Student: The target is dephospho-CoA kinase from Bacillota: MTVLGITGPTGAGKTTLLREVENLGGGVIDCDEVYHQLLEGDSALQEALEKEFGPLREGTGPIDRKRLGAIVFGDAGKLEALNAIAWRAVVERTQELLQAHRAQGKVLAAVDAIALLECPLRELCQLTVAVLAPPEVRVKRIMAREGISQDYAWARVRAQKPDEYFSQNCDYTLVNDCSTPEEFSQKVRKFLKEALS

The starting antibody Fv is: VH: QVQLQQSGPRLVRPSQTLSLTCAISGDSVSSFRVTWSWIRQSPSRGLEWLGRTSYQSKWLDDYAVSVKSRITVNPDTSRNQFTLQLNSVTPEDTALYYCAREQHSQFVPLDAFIYWGQGTLVTVSS VL: QSALTQPASVSGSPGQSITISCTGTSSNMGKYDFVSWYQQHPDKAPKVLLYEVDVRPSGVSSRFSGSKSGNTASLTISGLQAEDQADYHCSSWGPGGLDVFGGGTKLTVL

Folding the sequences together gives this model.
Amino acid sequence: MTVLGITGPTGAGKTTLLREVENLGGGVIDCDEVYHQLLEGDSALQEALEKEFGPLREGTGPIDRKRLGAIVFGDAGKLEALNAIAWRAVVERTQELLQAHRAQGKVLAAVDAIALLECPLRELCQLTVAVLAPPEVRVKRIMAREGISQDYAWARVRAQKPDEYFSQNCDYTLVNDCSTPEEFSQKVRKFLKEALS
Amino acid sequence: QVQLQQSGPRLVRPSQTLSLTCAISGDSVSSFRVTWSWIRQSPSRGLEWLGRTSYQSKWLDDYAVSVKSRITVNPDTSRNQFTLQLNSVTPEDTALYYCAREQHSQFVPLDAFIYWGQGTLVTVSS
Amino acid sequence: QSALTQPASVSGSPGQSITISCTGTSSNMGKYDFVSWYQQHPDKAPKVLLYEVDVRPSGVSSRFSGSKSGNTASLTISGLQAEDQADYHCSSWGPGGLDVFGGGTKLTVL
């Protein structure tokens, strides 16, 4: 099974690439969603976080992200410890999901992670692709997708690594400077045909 | 441990340019998920956010409407610092000036001015 | 003129609880939950007490708590102590995603 690593800033068009992987019969893994699900219901992650940082749950409820933020606030060592625990859990669950796709006979899978290049998730991928778009285009897409203000969307854009970080560290770069969603979809299909041949 | 050390003049004449420097230790001015700001304080206006810079494939700047025509915030990666330039100052620009830093995270909320410089009192007077 | 309105001063006796209000508009305080509170002692830089309305960083006393309803955020200090005598500032996002501050509140402990 070929595992395609997809990364890039929020709002660049990674969803279009994921959709086209699914259209080819491939498996799709959204690692940001994986982290969210682990915080809500994975006892191993929840226990590891509470072992490191103390109580973070009400009974058997989800991890309190605000309380966890307050604990690591202004403490670089605690923030690093949080990142290590979170990445370990995400990598383990992603490996399980990839194995499930492989067991179903899938020949293609995609792993989407903003921080793909900063953690062991990259080692799971045979090919890596950066999906980029101009900041102004990304802001508009974030606003439309999430129903948030332009100001809040710009704050998300500012929290992300620069384009050069992604393009210099991935095998391929796809730039979404297209006029229509279908134009980008065609660019993506051409890319997948060429990169997977 | 992040530390912000300010330097610059204590007295500036009207119509001149106010220039302040914020030197950074324990971090890089081009660091991922960080925003660098200038904030001033006066008896008449309290705390007033002036502007910020952050690195996102290029330097992205935002400025308060009240000073937008006169302000520039400049990063300097070679010296690991950022500067405030405020042109055409008047006595109303007399204030205690702070530089400040925000940290952002993808996993938990952190957004606030955690680190502050020591402050620089600037008097604008003939 | 400050974008957020705070009382100029409040006072209380040791052991009492006090509340400091911070009122904005529908375009700042009413739109966003990015409200922070800062404590400032004389000749010192501000120090964050709360962010995101009610989140207290580790190392900040549990006597400090926050809330928000509509366009008004509140800082509550319970069990008032002499060292709480300081200036208190609120902040919020405003139009353009730009940070705005209140005018500040001087707390006197009697």

All structures and binding effects here come from computation rather than measurement.

Numbering each chain sequentially, what do I to Q at heavy-chain (HC) position 114 and W to V at light-chain (LC) position 93 do?

Tutor: The starting design has no reliable pose, so its contacts are unknown. The modelled interface improves, making this candidate the parent sequence. HC Q114 rests against target F73, while LC V93 makes no lasting contact. Either substitution could be responsible.

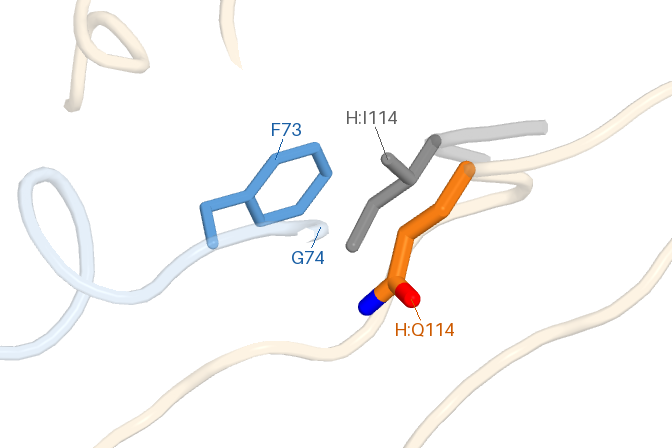
I to Q at HC position 114 near target F73 and G74, with the old side chain gray, the new orange and the target blue. Here and below, any dashes link polar atoms that lie close in one sampled model; the description keeps to bonds found in a majority of the models.

Student: What about F to Y at HC position 107, S to M at LC position 58 and V to N at LC position 93?

Tutor: HC F107 packs against target Y35, N83, A86 and W87, LC S58 hydrogen-bonds to target A70, and LC V93 is free. This candidate is predicted to diminish binding. The methionine adds target I71 and the asparagine grazes R158. The tyrosine hydrogen-bonds to W87 but keeps only the Y35 packing, suggesting its hydroxyl fits poorly.

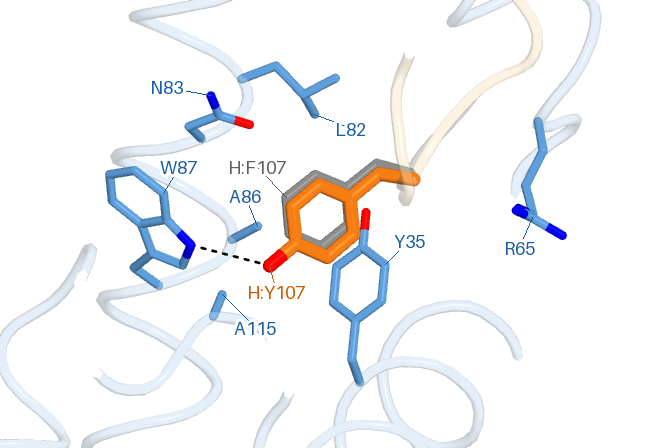
F to Y at HC position 107, among target Y35, N83, A86 and W87.

Student: And V to K at HC position 108, Y to V at LC position 51 and R to I at LC position 56?

Tutor: HC V108 meets target L68, G69 and L82. LC Y51 hydrogen-bonds to the target backbone at G69 and A70 and touches F73, while LC R56 grazes A70. The modelled interface deteriorates sharply, leaving no reliable pose. Burying a charge among leucines and removing the tyrosine's bonds are both plausible causes.

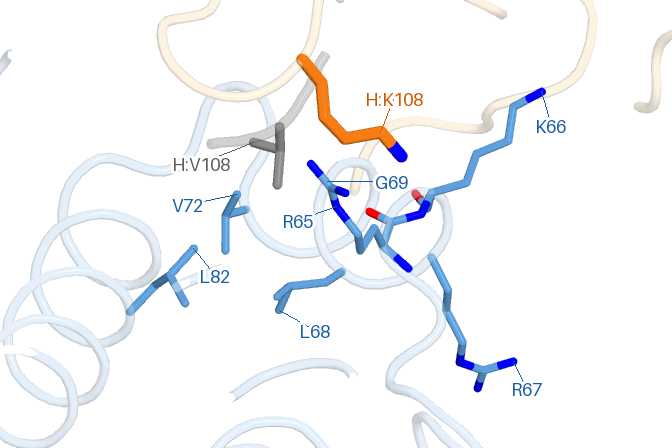
V to K at HC position 108, near target L68, G69 and L82.

Student: How do F to D at HC position 32 and P to D at HC position 109 fare?

Tutor: The phenylalanine contacts target K161, P162 and Y165, the proline R65 and K66. Predicted binding hardly changes, so the parent sequence stays. HC D32 forms a salt bridge with target K161, perhaps offsetting lost packing and repulsion from E118. HC D109 has no steady partner.

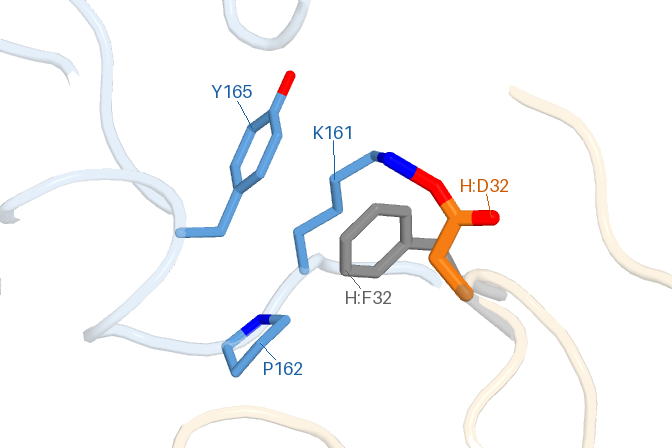
F to D at HC position 32, near target K161, P162 and Y165.

Student: What of Y to M at HC position 55 with Y to W at LC position 32?

Tutor: These tyrosines hydrogen-bond to target E164 and S149, respectively. The modelled interface holds level, and neither substitution is kept. The methionine grazes target P162 and the tryptophan meets Y152, so those bonds seem dispensable.

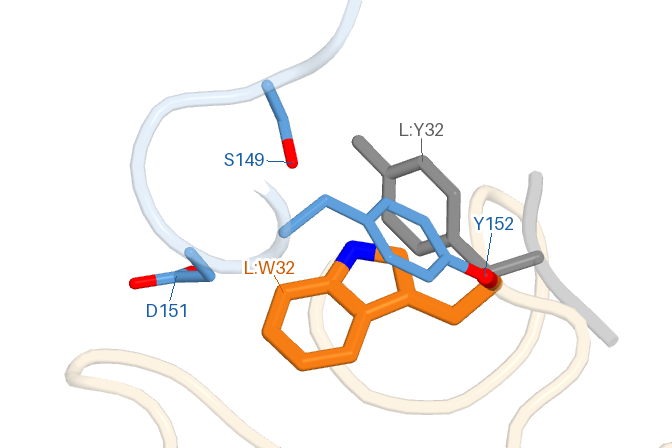
Y to W at LC position 32, near target S149 and Y152.

Student: And F to P at LC position 34?

Tutor: This CDR-L1 phenylalanine lies against target Y152. The substitution is predicted to boost binding greatly and joins the parent sequence. Proline retains that contact, while LC S27 gains hydrogen bonds to target S149 and D151, and HC D62 a salt bridge to target R158. A smaller, more rigid residue may let the loop settle better.

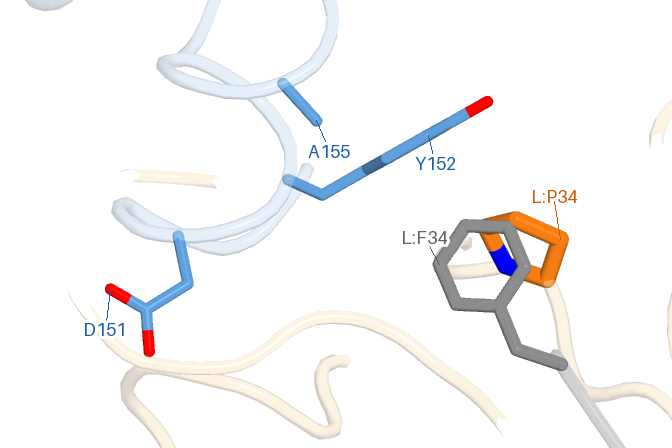
F to P at LC position 34, beside target Y152.

Student: What follows from F to D at HC position 32, Q to R at HC position 56 and Y to N at LC position 32?

Tutor: The phenylalanine now only brushes target K161, the glutamine bonds to A159's backbone, and the tyrosine touches G147. The modelled interface improves, and all three carry forward. HC R56 lies along target K161, and LC N32 hydrogen-bonds to target G147 and touches I148, though HC D32 sits near the like charge of target E118. Their contributions cannot be separated.

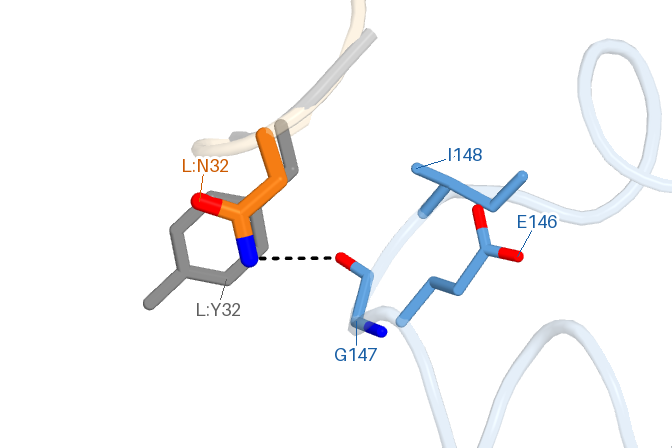
Y to N at LC position 32, near target G147 and I148.

Student: How about F to Y at HC position 107, D to L at LC position 33 and Y to K at LC position 51?

Tutor: HC F107 sits against target Y35 and W87. LC D33 hydrogen-bonds to target S149, and LC Y51 to target G69 and A70. This candidate is predicted to diminish binding severely. The pose shifts and the new tyrosine meets target I114 instead. Leucine and lysine keep some packing but lose those hydrogen bonds, which probably help position the antibody.

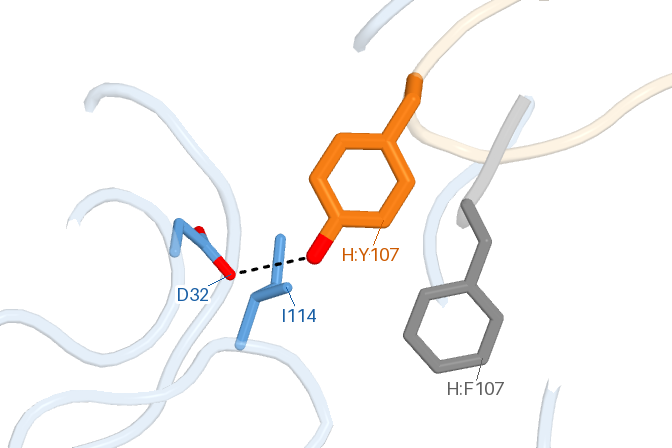
F to Y at HC position 107 near target D32 and I114, with the old binder overlaid on the new pose.

Student: And R to K at HC position 56?

Tutor: The arginine contacts target K161. Predicted binding is similar, so arginine stays. Lysine touches target A159 and K161, its long side chain apparently serving equally well.

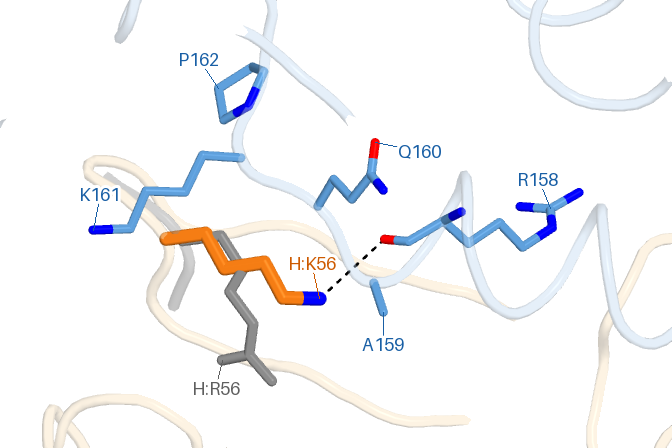
R to K at HC position 56, near target A159 and K161.

Student: What about R to Q at HC position 52, Y to V at HC position 115 and S to R at LC position 58?

Tutor: The arginine grazes target R158, while the tyrosine and serine bond to the backbone of G74 and A70, respectively. The modelled interface is no better or worse, and nothing is kept. Both HC positions disengage, and LC R58 meets target I71 near K78, suggesting the old contacts are secondary.

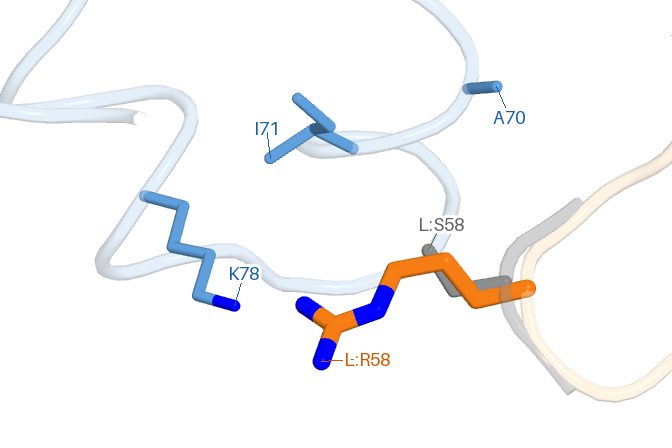
S to R at LC position 58, near target A70, I71 and K78.

Student: Does V to L at HC position 108 matter?

Tutor: Valine nestles against target L68, G69 and L82. Predicted binding stays level, and valine remains. Leucine reaches target R65, L68 and L82, so this hydrophobic patch seems to accept either.

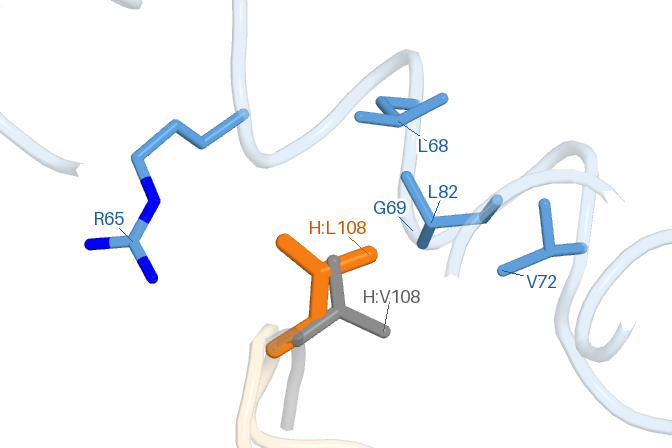
V to L at HC position 108, among target R65, L68 and L82.

Student: And P to V at LC position 57 with G to R at LC position 94?

Tutor: The proline touches target F73, and the glycine skims D151. Here the modelled interface deteriorates. Valine keeps F73 and arginine meets D151 and Y152, but LC V93 and LC L98 lose contacts, possibly because the added bulk displaces CDR-L3.

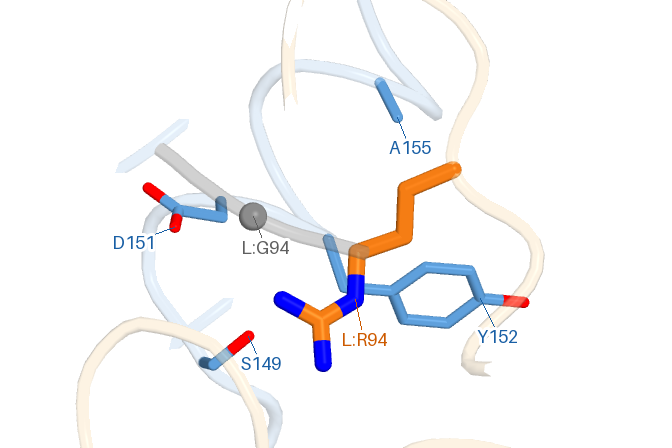
G to R at LC position 94 near target D151 and Y152, with the old binder overlaid on the new pose.

Student: What of F to M at HC position 107, N to D at LC position 32 and P to M at LC position 57?

Tutor: The phenylalanine occupies the target's Y35 and W87 patch, the asparagine bonds to G147, and the proline touches F73. The combination is predicted to diminish binding. Both methionines keep similar contacts, while the aspartate loses the bond and makes only glancing ones. Losing the aromatic ring or loosening CDR-L1 may contribute.

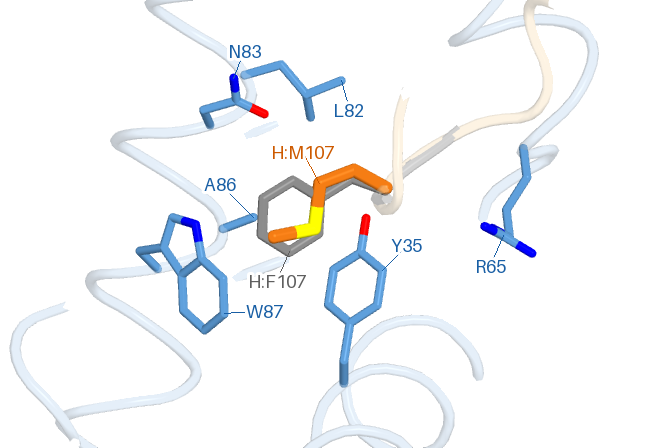
F to M at HC position 107, among target Y35, L82, A86 and W87.

Student: How about Q to W at HC position 103, D to F at LC position 33 and V to A at LC position 93?

Tutor: The glutamine touches target L79, the aspartate bonds to S149, and the valine now meets D151 and Y152. The modelled interface deteriorates markedly. Tryptophan adds target A76 and phenylalanine finds Y152, but the alanine has no steady partner and the bonds to S149 and G147 vanish, suggesting CDR-L1 is dislodged.

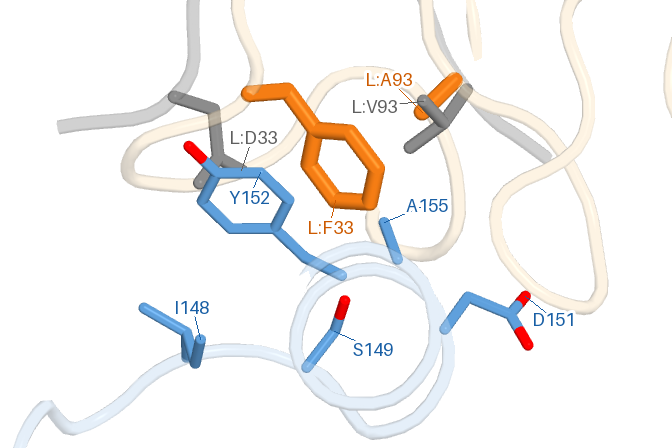
D to F at LC position 33 and V to A at LC position 93, near target S149, D151 and Y152.

Student: Within LC, what do N to L at position 32, S to K at position 92 and G to F at position 96 do?

Tutor: The asparagine bonds to target G147, the glycine's backbone to R158, and the serine is free. With little change in predicted binding, the parent sequence stands. Leucine meets target I148 and phenylalanine W154, perhaps balancing lost CDR-L1 bonds. The lysine finds no partner.

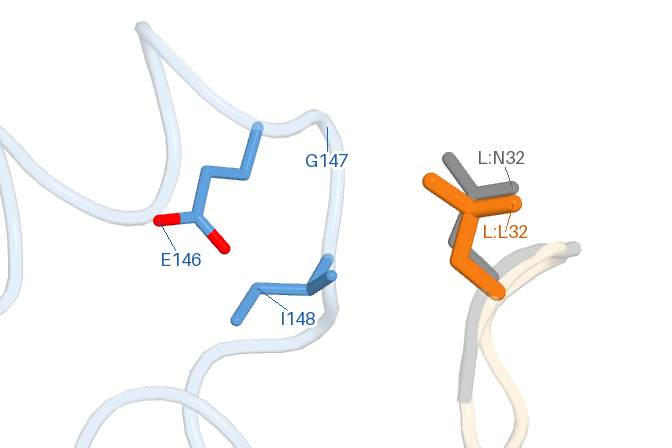
N to L at LC position 32, near target G147 and I148.

Student: And V to I at LC position 55 with S to K at LC position 92?

Tutor: The valine contacts target K66 and A70, while the serine is unengaged. The modelled interface is essentially unchanged, and neither is retained. Isoleucine makes the same contacts and lysine none, which probably explains it.

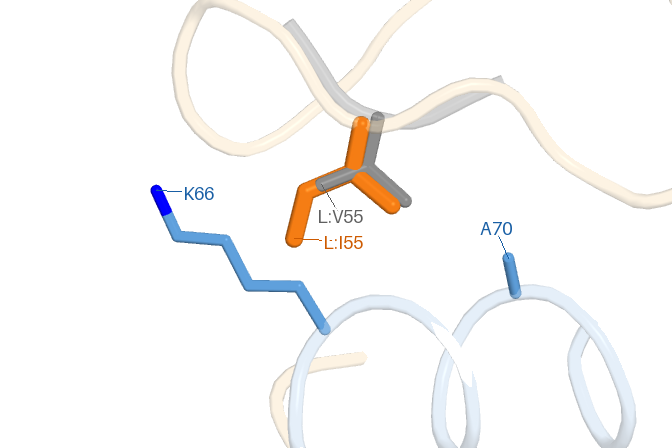
V to I at LC position 55, beside target K66 and A70.

Student: What about S to N at HC position 105, P to S at LC position 95 and G to R at LC position 96?

Tutor: The serine brushes target L79 and N83, the proline skims D151, and the glycine bonds to R158. Predicted binding is comparable, so the parent sequence remains. New hydrogen bonds reach target N83 and D151, but repulsion between LC R96 and target R158 may cancel them.

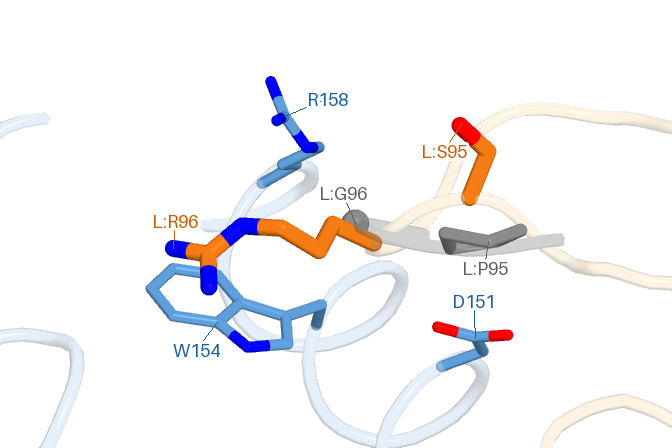
G to R at LC position 96 and P to S at LC position 95, near target D151, W154 and R158.

Student: Which candidate is best overall?

Tutor: The one carrying HC D32, R56 and Q114 with LC N32, P34 and V93, which is predicted to bind far better than the start: VH: QVQLQQSGPRLVRPSQTLSLTCAISGDSVSSDRVTWSWIRQSPSRGLEWLGRTSYRSKWLDDYAVSVKSRITVNPDTSRNQFTLQLNSVTPEDTALYYCAREQHSQFVPLDAFQYWGQGTLVTVSS VL: QSALTQPASVSGSPGQSITISCTGTSSNMGKNDPVSWYQQHPDKAPKVLLYEVDVRPSGVSSRFSGSKSGNTASLTISGLQAEDQADYHCSSVGPGGLDVFGGGTKLTVL

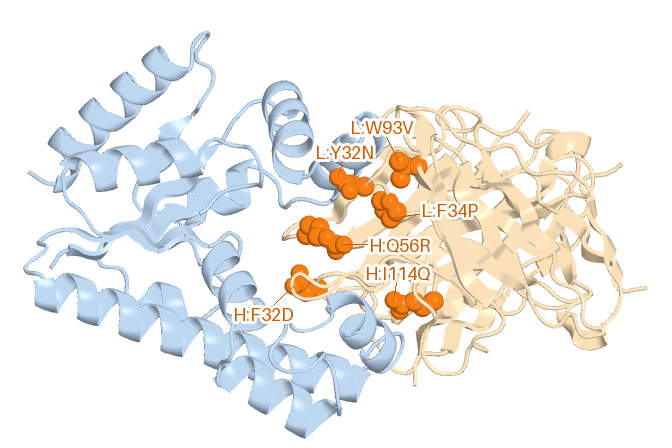
The final complex, with the target pale blue, the binder pale orange and substituted side chains as orange spheres.

Student: What does this target want from a binder?

Tutor: The predictions favor a hydrophobic CDR-H3, with phenylalanine at HC 107 against target Y35 and W87, and valine or leucine at HC 108 against target L68 and L82. They favor HC Q114 and LC Y51 around target F73, with the tyrosine bonding to nearby backbone. In CDR-L1, they prefer aspartate at LC 33 for target S149 and, most clearly, proline over phenylalanine at LC 34. HC 56 accepts arginine or lysine.

They disfavor tyrosine or methionine at HC 107, lysine at HC 108, hydrophobic residues at LC 33, replacing LC Y51, and arginine at LC 94, although each of these warnings rests on combined substitutions.